# Mutating a nanobody against a PPOX class enzyme

The target, a probable F420-dependent enzyme of the PPOX class from Actinomycetes: MTALPEAARALVDAPEFAVLATGERHQCVMWVGRDGDELFMVTKDFRRQARDVAADPRVSVVLYARDKPQHYARIEGVARLESEGATALMDRLALAYTGAPHVVADPAQETSRVVLRITPDKVAVYGSPR

The starting nanobody, numbered sequentially like the target: QVQLQESGGGLVQAGGSLRLSCAASGRISSLGEVGWFRQAPGTEREFVAAINVGDGDTYYADSVKGRFTISIDKAKNTVYLQMNSLKPEDTAVYYCAAELPGNYTDDYDYWGQGTQVTVSS

Folding the sequences together gives this model.
């Protein structure tokens, strides 16, 4: 387990958008949060990134400051899938990114919701925040 | 705004086949993913299959792998679900659903009204 440098925590907490890489060549843009120095993302269990993590838990994440993209973090780690608490974490992400809570318009869509919990094992931060 | 309409449901004997169609009112190329879900009475709606419109990647629920095939005809603005080797437990209302690109909630944004599939023993 690798602690996140303060600059990397600031990028997550801003919040900046994350690029998640899974499997051999799959990448997607994700909302990201953290509990301490573990990252979390929320998706559905049938989505490509979740299926990739189930097959190979090694992941990488890039976040960059949207107003200064040369300032960015690259985070490598191991992801695990967790079903418990996924709707609550989606609510936290929605508040952080949109300013409004996650609205459960369709409860059937919550049953497949899953957490990608990422334990960092290598972190690099580039550039200066200011 | 996209409207989705399913068709092709009906009554079929176990071991038989059906092909479902999902016609979109808007351009299907503007969508991220199109999927099929199903719901039997007294159960939760469950995922069946999906196709990514951009790269054609497909994925299936374990219960239908090897029996069902999802495909897309962009020129006809239609997604298909070919259902082979049907079993009585496949009996459900089948819904087509579509996701806009960049949907951070991973929810499907548009839903059809459903088409009934009944598999008799």
């Amino acid at each position: 387990m690798t602690a996140l440098p303060e600059a990397a925590r600031a990028l997550v907490d801003a919040p900046e958008f994350a690029v998640l890489a899974t499997g051999e060549r799959h990448q997607c843009v994700m909302w990201v949060g953290r509990d301490g120095d573990e990252l979390f993302m929320v998706t559905k269990d049938f989505r490509r990134q979740a299926r990739d993590v189930a097959a190979d838990p090694r992941v990488s994440v890039v976040l960059y400051a949207r107003d200064k993209p040369q300032h960015y973090a690259r985070i490598e780690g191991v992801a695990r899938l967790e079903s418990e608490g996924a709707t609550a974490l989606m609510d936290r992400l929605a508040l952080a990114y949109t300013g409004a809570p996650h609205v459960v318009a369709d409860p059937a869509q919550e049953t497949s919701r899953v957490v990608l919990r990422i334990t960092p094992d290598k972190v690099a931060v580039y550039g200066s925040p200011r | 705004q996209v409207q989705l309409q399913e068709s092709g449901g009906g009554l079929v004997q176990a071991g038989g086949s059906l092909r479902l169609s999902c016609a979109a009112s808007g351009r299907i190329s503007s969508l991220g993913e199109v999927g099929w879900f199903r719901q039997a009475p007294g159960t939760e709606r469950e995922f069946v299959a999906a196709i990514n419109v951009g790269d054609g990647d497909t994925y299936y629920a374990d219960s239908v792998k090897g029996r069902f095939t999802i495909s897309i005809d962009k020129a006809k603005n239609t997604v298909y679900l070919q259902m082979n080797s049907l079993k009585p437990e496949d009996t459900a209302v089948y819904y087509c659903a579509a996701e806009l690109p960049g949907n951070y909630t991973d929810d499907y944004d548009y839903w059809g009204q459903g088409t009934q599939v009944t598999v008799s023993s």

The binder's CDR3 lay across a site combining basic side chains (target Lys44, Arg47 and Arg113) with nonpolar ones (target Phe17, Trp31, Phe46 and Met90), while CDR2 reached target Arg48 and Arg51. All structures and binding outcomes here were computed, not measured. Mutations always refer to the binder, and the starting design was the first lead.

## Trial 1

The prediction for Tyr104Ile/Asp106Trp/Tyr108Leu, all in CDR3, was a loss. The binder shifted: Ile104 kept target Phe17 but lost Trp31, Trp106 exchanged the aspartate's polar bonds for contact with target Thr98, and Leu108 only grazed target Arg47. No single mutation could be blamed.

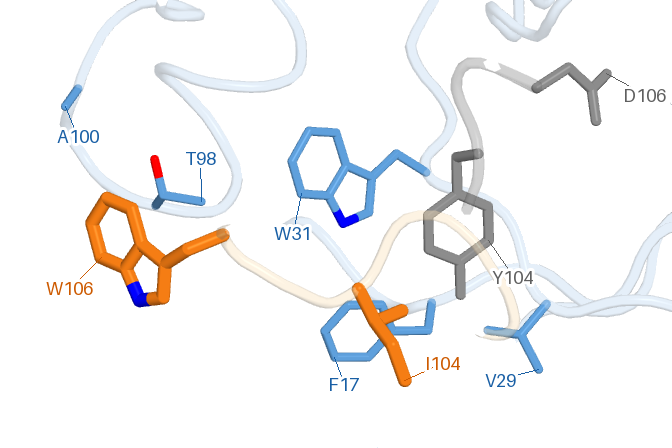
Asp106Trp and Tyr104Ile near target Phe17, Trp31 and Thr98, with the old binder overlaid on the new pose (old side chains gray, new orange, target blue). Dashes in these pictures mark polar contacts in a single prediction; only those that persist from model to model count as bonds in the text.

## Trial 2

The computed verdict on Glu33Tyr was reduced binding. This CDR1 glutamate had formed a salt bridge with target Arg47. Tyrosine rested against the arginine but could not balance its charge, a likely reason for the loss. Binder Asp107 also lost its bridge to target Lys44.

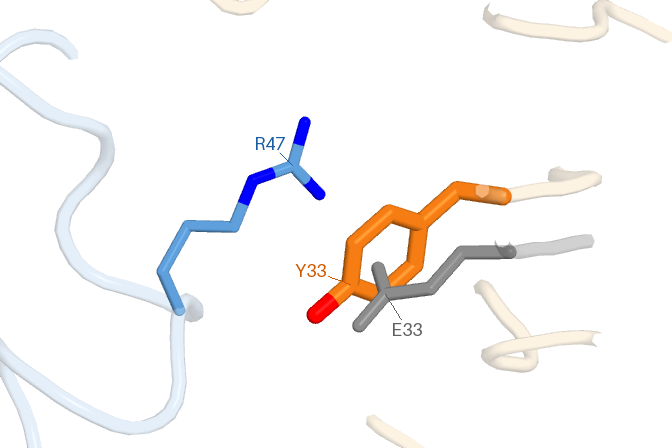
Glu33Tyr beside target Arg47.

## Trial 3

With Asp106Trp alone, the binder was predicted to bind better. The aspartate had hydrogen-bonded to target Thr43 and paired with Arg47. Tryptophan kept a backbone hydrogen bond to Arg47 and spread against target Cys28, Met30, Thr43, Arg47 and Gln49. Burying its broad ring probably outweighed the lost salt bridge, a benefit unseen in the shifted pose of trial 1. This variant became the current lead.

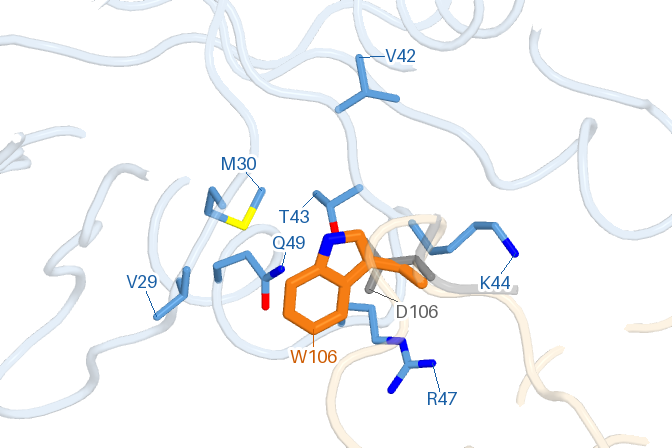
Asp106Trp among target Met30, Thr43, Arg47 and Gln49.

## Trial 4

The Asp107Tyr/Tyr108Trp variant was predicted to associate far less readily than the current lead. Asp107 had bridged target Lys44 and Arg113, whereas tyrosine met target His102 in a shifted pose. Trp108 retained target Phe46 but lost Arg47 and the backbone bond to Gln109. Lost charge pairing and added bulk may both have contributed.

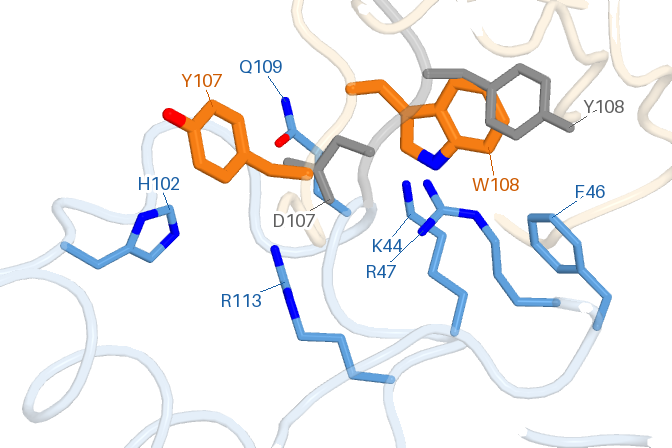
Asp107Tyr and Tyr108Trp near target Lys44, Phe46, His102 and Arg113.

## Trial 5

Glu99Pro/Asn103Ser/Trp106Asp was modelled as a large loss. Proline removed the salt bridge from binder Glu99 to target Arg47. Asp106 restored its own bridge to that arginine but surrendered most of the tryptophan's contacts. Position 103 made no lasting contact either way.

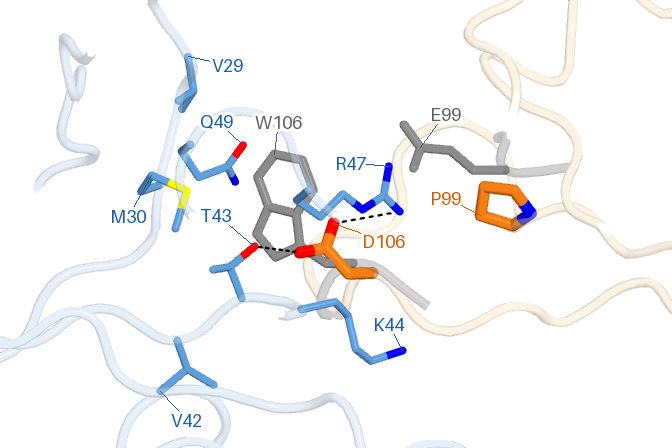
Trp106Asp and Glu99Pro near target Met30, Lys44 and Arg47.

## Trial 6

The prediction for Thr105Pro/Tyr108Asn was a large loss. Pro105 met target Met30 instead of bonding through the backbone to Arg113, and Asn108 lost the tyrosine's hold on target Phe46, Arg47 and Gln109. The binder moved, pulling Trp106 off target Thr43 and Arg47. The missing ring may have been a support for the loop.

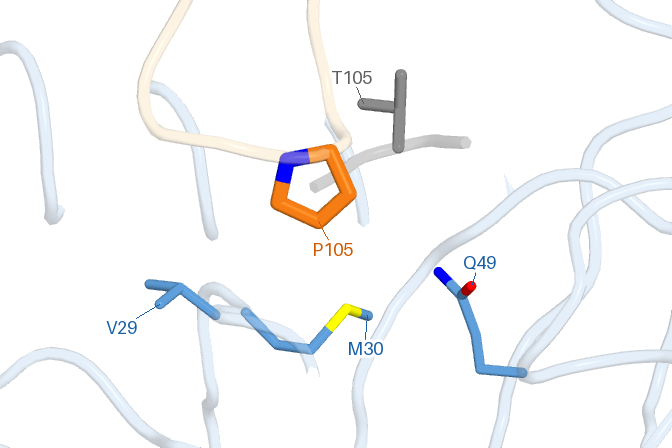
Thr105Pro near target Val29, Met30 and Gln49, with the old binder overlaid on the new pose.

## Trial 7

The computed verdict on Asp107Gly was greatly reduced binding. The variant could not be placed reliably, so its contacts were unknown. Glycine removed the carboxylate that had joined target Lys44 and Arg113, and may also have loosened the loop. This single mutation implicated Asp107 as an anchor.

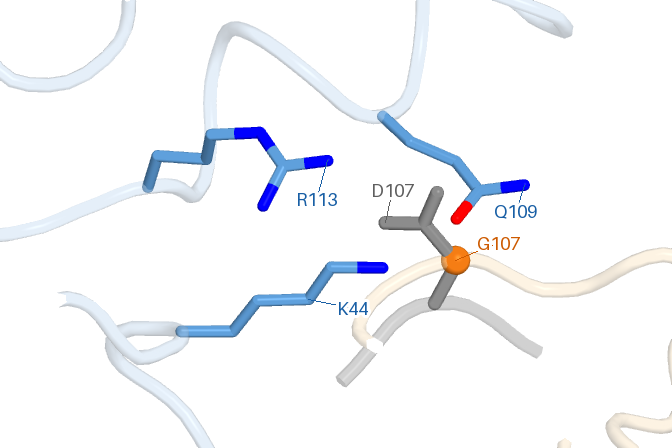
Asp107Gly with target Lys44, Gln109 and Arg113.

## Trial 8

With Gly54Ser/Leu100Pro/Trp106Asp, the binder was predicted to bind worse. Positions 54 and 100 had no persistent target contact before or after. Asp106 recovered polar bonds to target Thr43, Lys44 and Arg47 but left Cys28, Met30 and Gln49, consistent with the preference for tryptophan in trial 3.

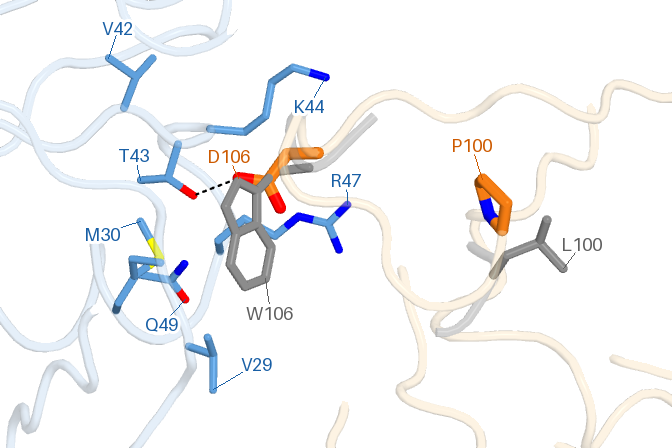
Trp106Asp and Leu100Pro near target Met30, Thr43, Lys44 and Arg47.

## Trial 9

The Asp107Ser/Tyr108Glu variant was predicted to associate far less readily than the current lead. Ser107 replaced both salt bridges with a backbone bond to target Arg47, and Glu108 found no stable partner. As the binder shifted, its Tyr104 left target Phe17 and Trp31. Moving the negative charge one position along apparently did not compensate.

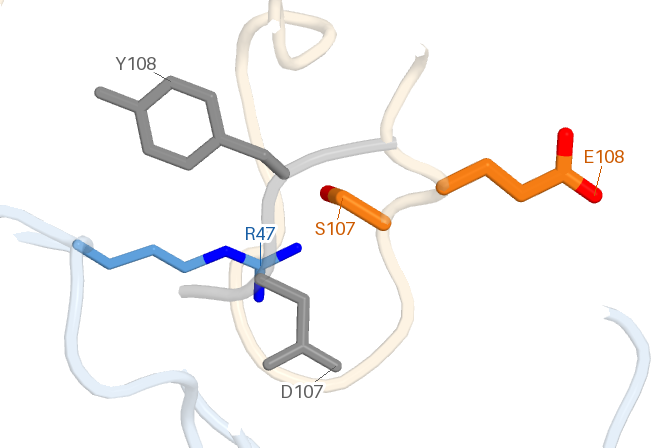
Asp107Ser and Tyr108Glu near target Arg47, with the old binder overlaid on the new pose.

## Trial 10

Asp57Asn was modelled as roughly neutral and was not retained. The CDR2 aspartate had formed a salt bridge with target Arg48, which asparagine merely brushed. That bridge evidently contributed little, perhaps because water competed for both charges.

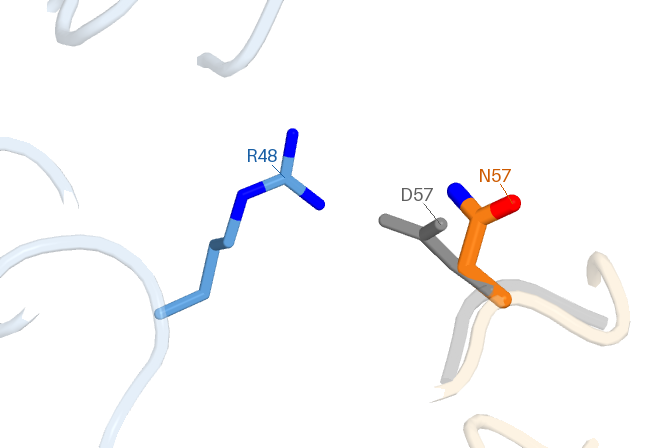
Asp57Asn beside target Arg48.

## Trial 11

The prediction for Gly54Ala/Asp57Tyr was a gain. Tyr57 lay against target Arg48 in place of the salt bridge, and an aromatic ring suits arginine's flat charged group and aliphatic stem. Ala54, like the glycine, made no lasting contact, although an effect on loop shape could not be excluded. Both mutations entered the current lead.

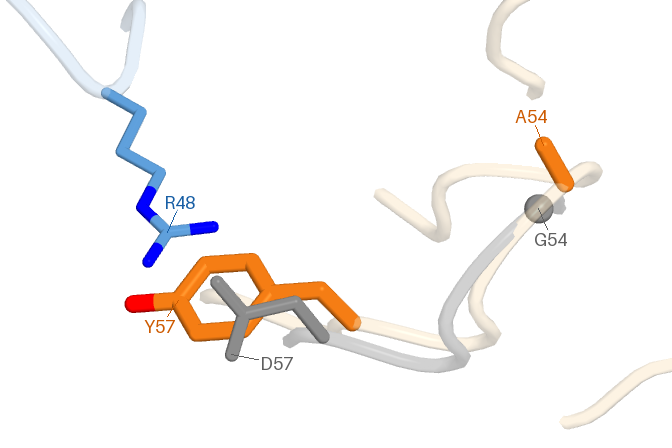
Asp57Tyr and Gly54Ala near target Arg48.

## Trial 12

The computed verdict on Tyr57Met/Tyr59Lys was greatly reduced binding. Met57 left target Arg48 and only skimmed Phe46 and Arg51. Tyr59 had contacted target Phe46, Arg47 and Arg51; lysine kept only Phe46 of these, adding a salt bridge to target Asp45. Flexible chains seemed poor substitutes for two rings along this arginine-rich edge.

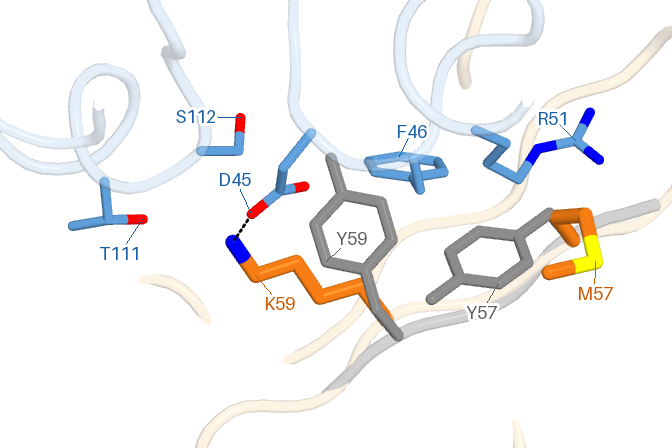
Tyr59Lys and Tyr57Met near target Asp45, Phe46 and Arg51, with the old binder overlaid on the new pose.

## Trial 13

With Thr105Asp/Trp106Gln/Tyr108Gln, the binder was predicted to bind far worse. Asp105 and Gln108 made no stable contacts, and Gln106 scarcely reached target Arg47. In the displaced pose, binder Glu33 switched from target Arg47 to Arg51. Replacing two aromatic residues with polar ones probably removed much of the loop's buried surface.

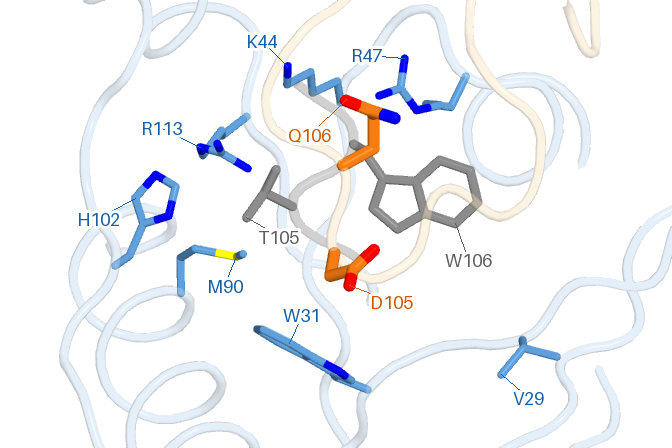
Trp106Gln and Thr105Asp near target Trp31, Arg47, Met90 and Arg113.

## Trial 14

The Glu33Leu variant was predicted to associate far less readily than the current lead, and no dependable binding geometry emerged. Leucine, like tyrosine in trial 2, could not supply the salt bridge to target Arg47. The two single mutations together argued for a negative charge here.

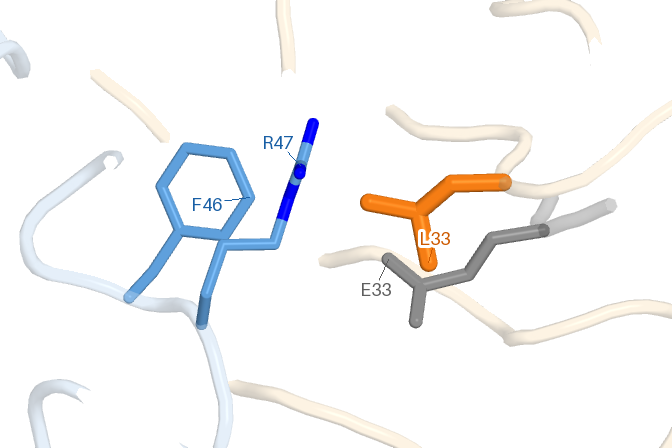
Glu33Leu with target Phe46 and Arg47.

## Trial 15

Glu33Asp/Thr105Pro/Trp106Asp was modelled as a loss. Asp33 preserved the bridge to target Arg47, while Pro105 kept the backbone bond to target Arg113 and added contact with Met90 and His102. However, Asp106 gave up most of the tryptophan's contacts, and binder Tyr104 left target Phe17 and Val29. Those losses offered the likeliest explanation.

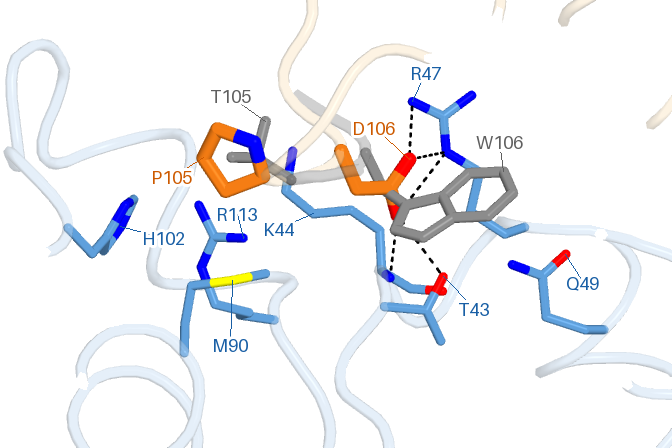
Trp106Asp and Thr105Pro near target Thr43, Arg47, Met90 and His102.

## Trial 16

The prediction for Glu33Arg/Thr105Gly/Tyr108Phe was a large loss, with a pose too uncertain to interpret. Arg33 put a positive charge where glutamate had paired with target Arg47, making repulsion plausible. The effects of a more flexible Gly105 and the missing hydroxyl at 108 could not be separated from it.

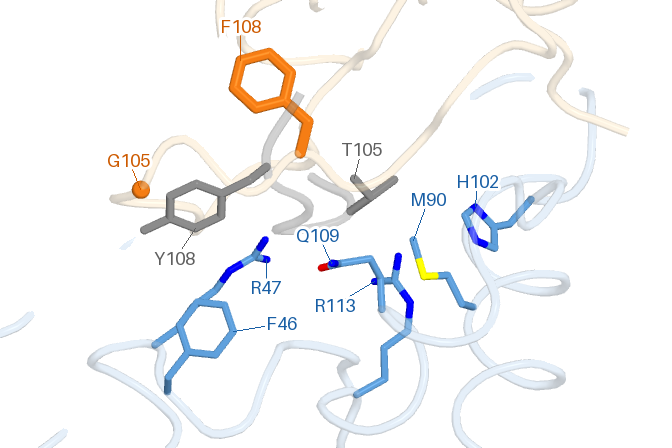
Tyr108Phe and Thr105Gly with target Phe46, Arg47, Met90 and Arg113.

## Trial 17

The computed verdict on Tyr104Phe/Thr105Glu/Tyr108Phe was improved binding. Both phenylalanines preserved the tyrosines' contacts, so the hydroxyls appeared dispensable. Glu105 kept the backbone bond to target Arg113, extended along Trp31, Met90 and His102, and hydrogen-bonded to the histidine. Binder Trp106 gained a backbone bond to target Lys44. Glutamate's reach plausibly helped, although no mutation was tested alone. All three entered the current lead.

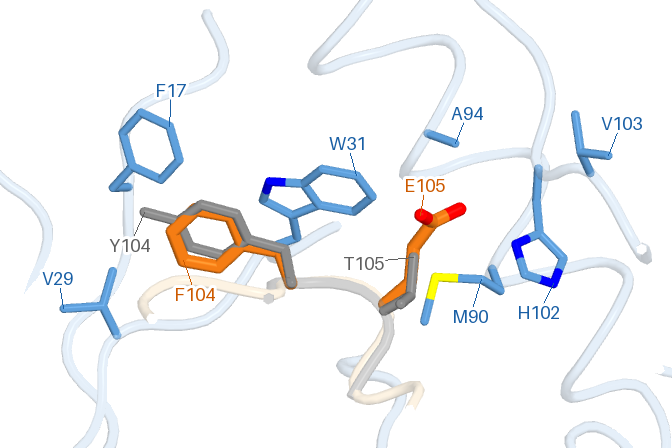
Tyr104Phe and Thr105Glu among target Phe17, Trp31, Met90 and His102.

## The final design

The best design combined Gly54Ala/Asp57Tyr/Tyr104Phe/Thr105Glu/Asp106Trp/Tyr108Phe. It had a confidently modelled interface and was predicted to bind far better than the starting nanobody.

Its sequence: QVQLQESGGGLVQAGGSLRLSCAASGRISSLGEVGWFRQAPGTEREFVAAINVADGYTYYADSVKGRFTISIDKAKNTVYLQMNSLKPEDTAVYYCAAELPGNFEWDFDYWGQGTQVTVSS

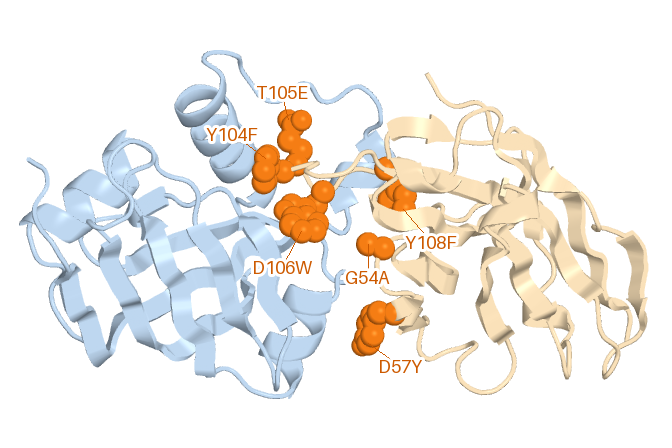
The final complex, with the target pale blue, the binder pale orange and side chains differing from the start as orange spheres.

## What the target wants from a binder

The predictions favored a CDR3 that mixed aromatic rings with precisely placed acids. Tryptophan at binder position 106, covering the patch around target Met30 and Thr43, was the only gain traced to one mutation. Phenylalanine suited position 104, against target Phe17, Val29 and Trp31, and position 108, against Phe46 and Arg47. Between these rings, Glu105 reached target His102 and Asp107 bridged target Lys44 and Arg113.

Target Arg47 was best served by keeping binder Glu33, and probably Glu99. In CDR2, the models favored tyrosines at 57 and 59, against target Arg48 and Phe46 respectively. Framework residues Phe37 and Phe47 also contacted target Phe46, but were never varied.

The predictions argued against removing the acid at 33 or 107, returning 106 to aspartate, or replacing the rings at 57, 59 and 108 with nonaromatic side chains, although those ring replacements were tested only in combination. Salt bridges differed in value: those at 57 and 106 could be traded for aromatic contact, whereas every variant lacking the acid at 33 or 107 was predicted to bind worse.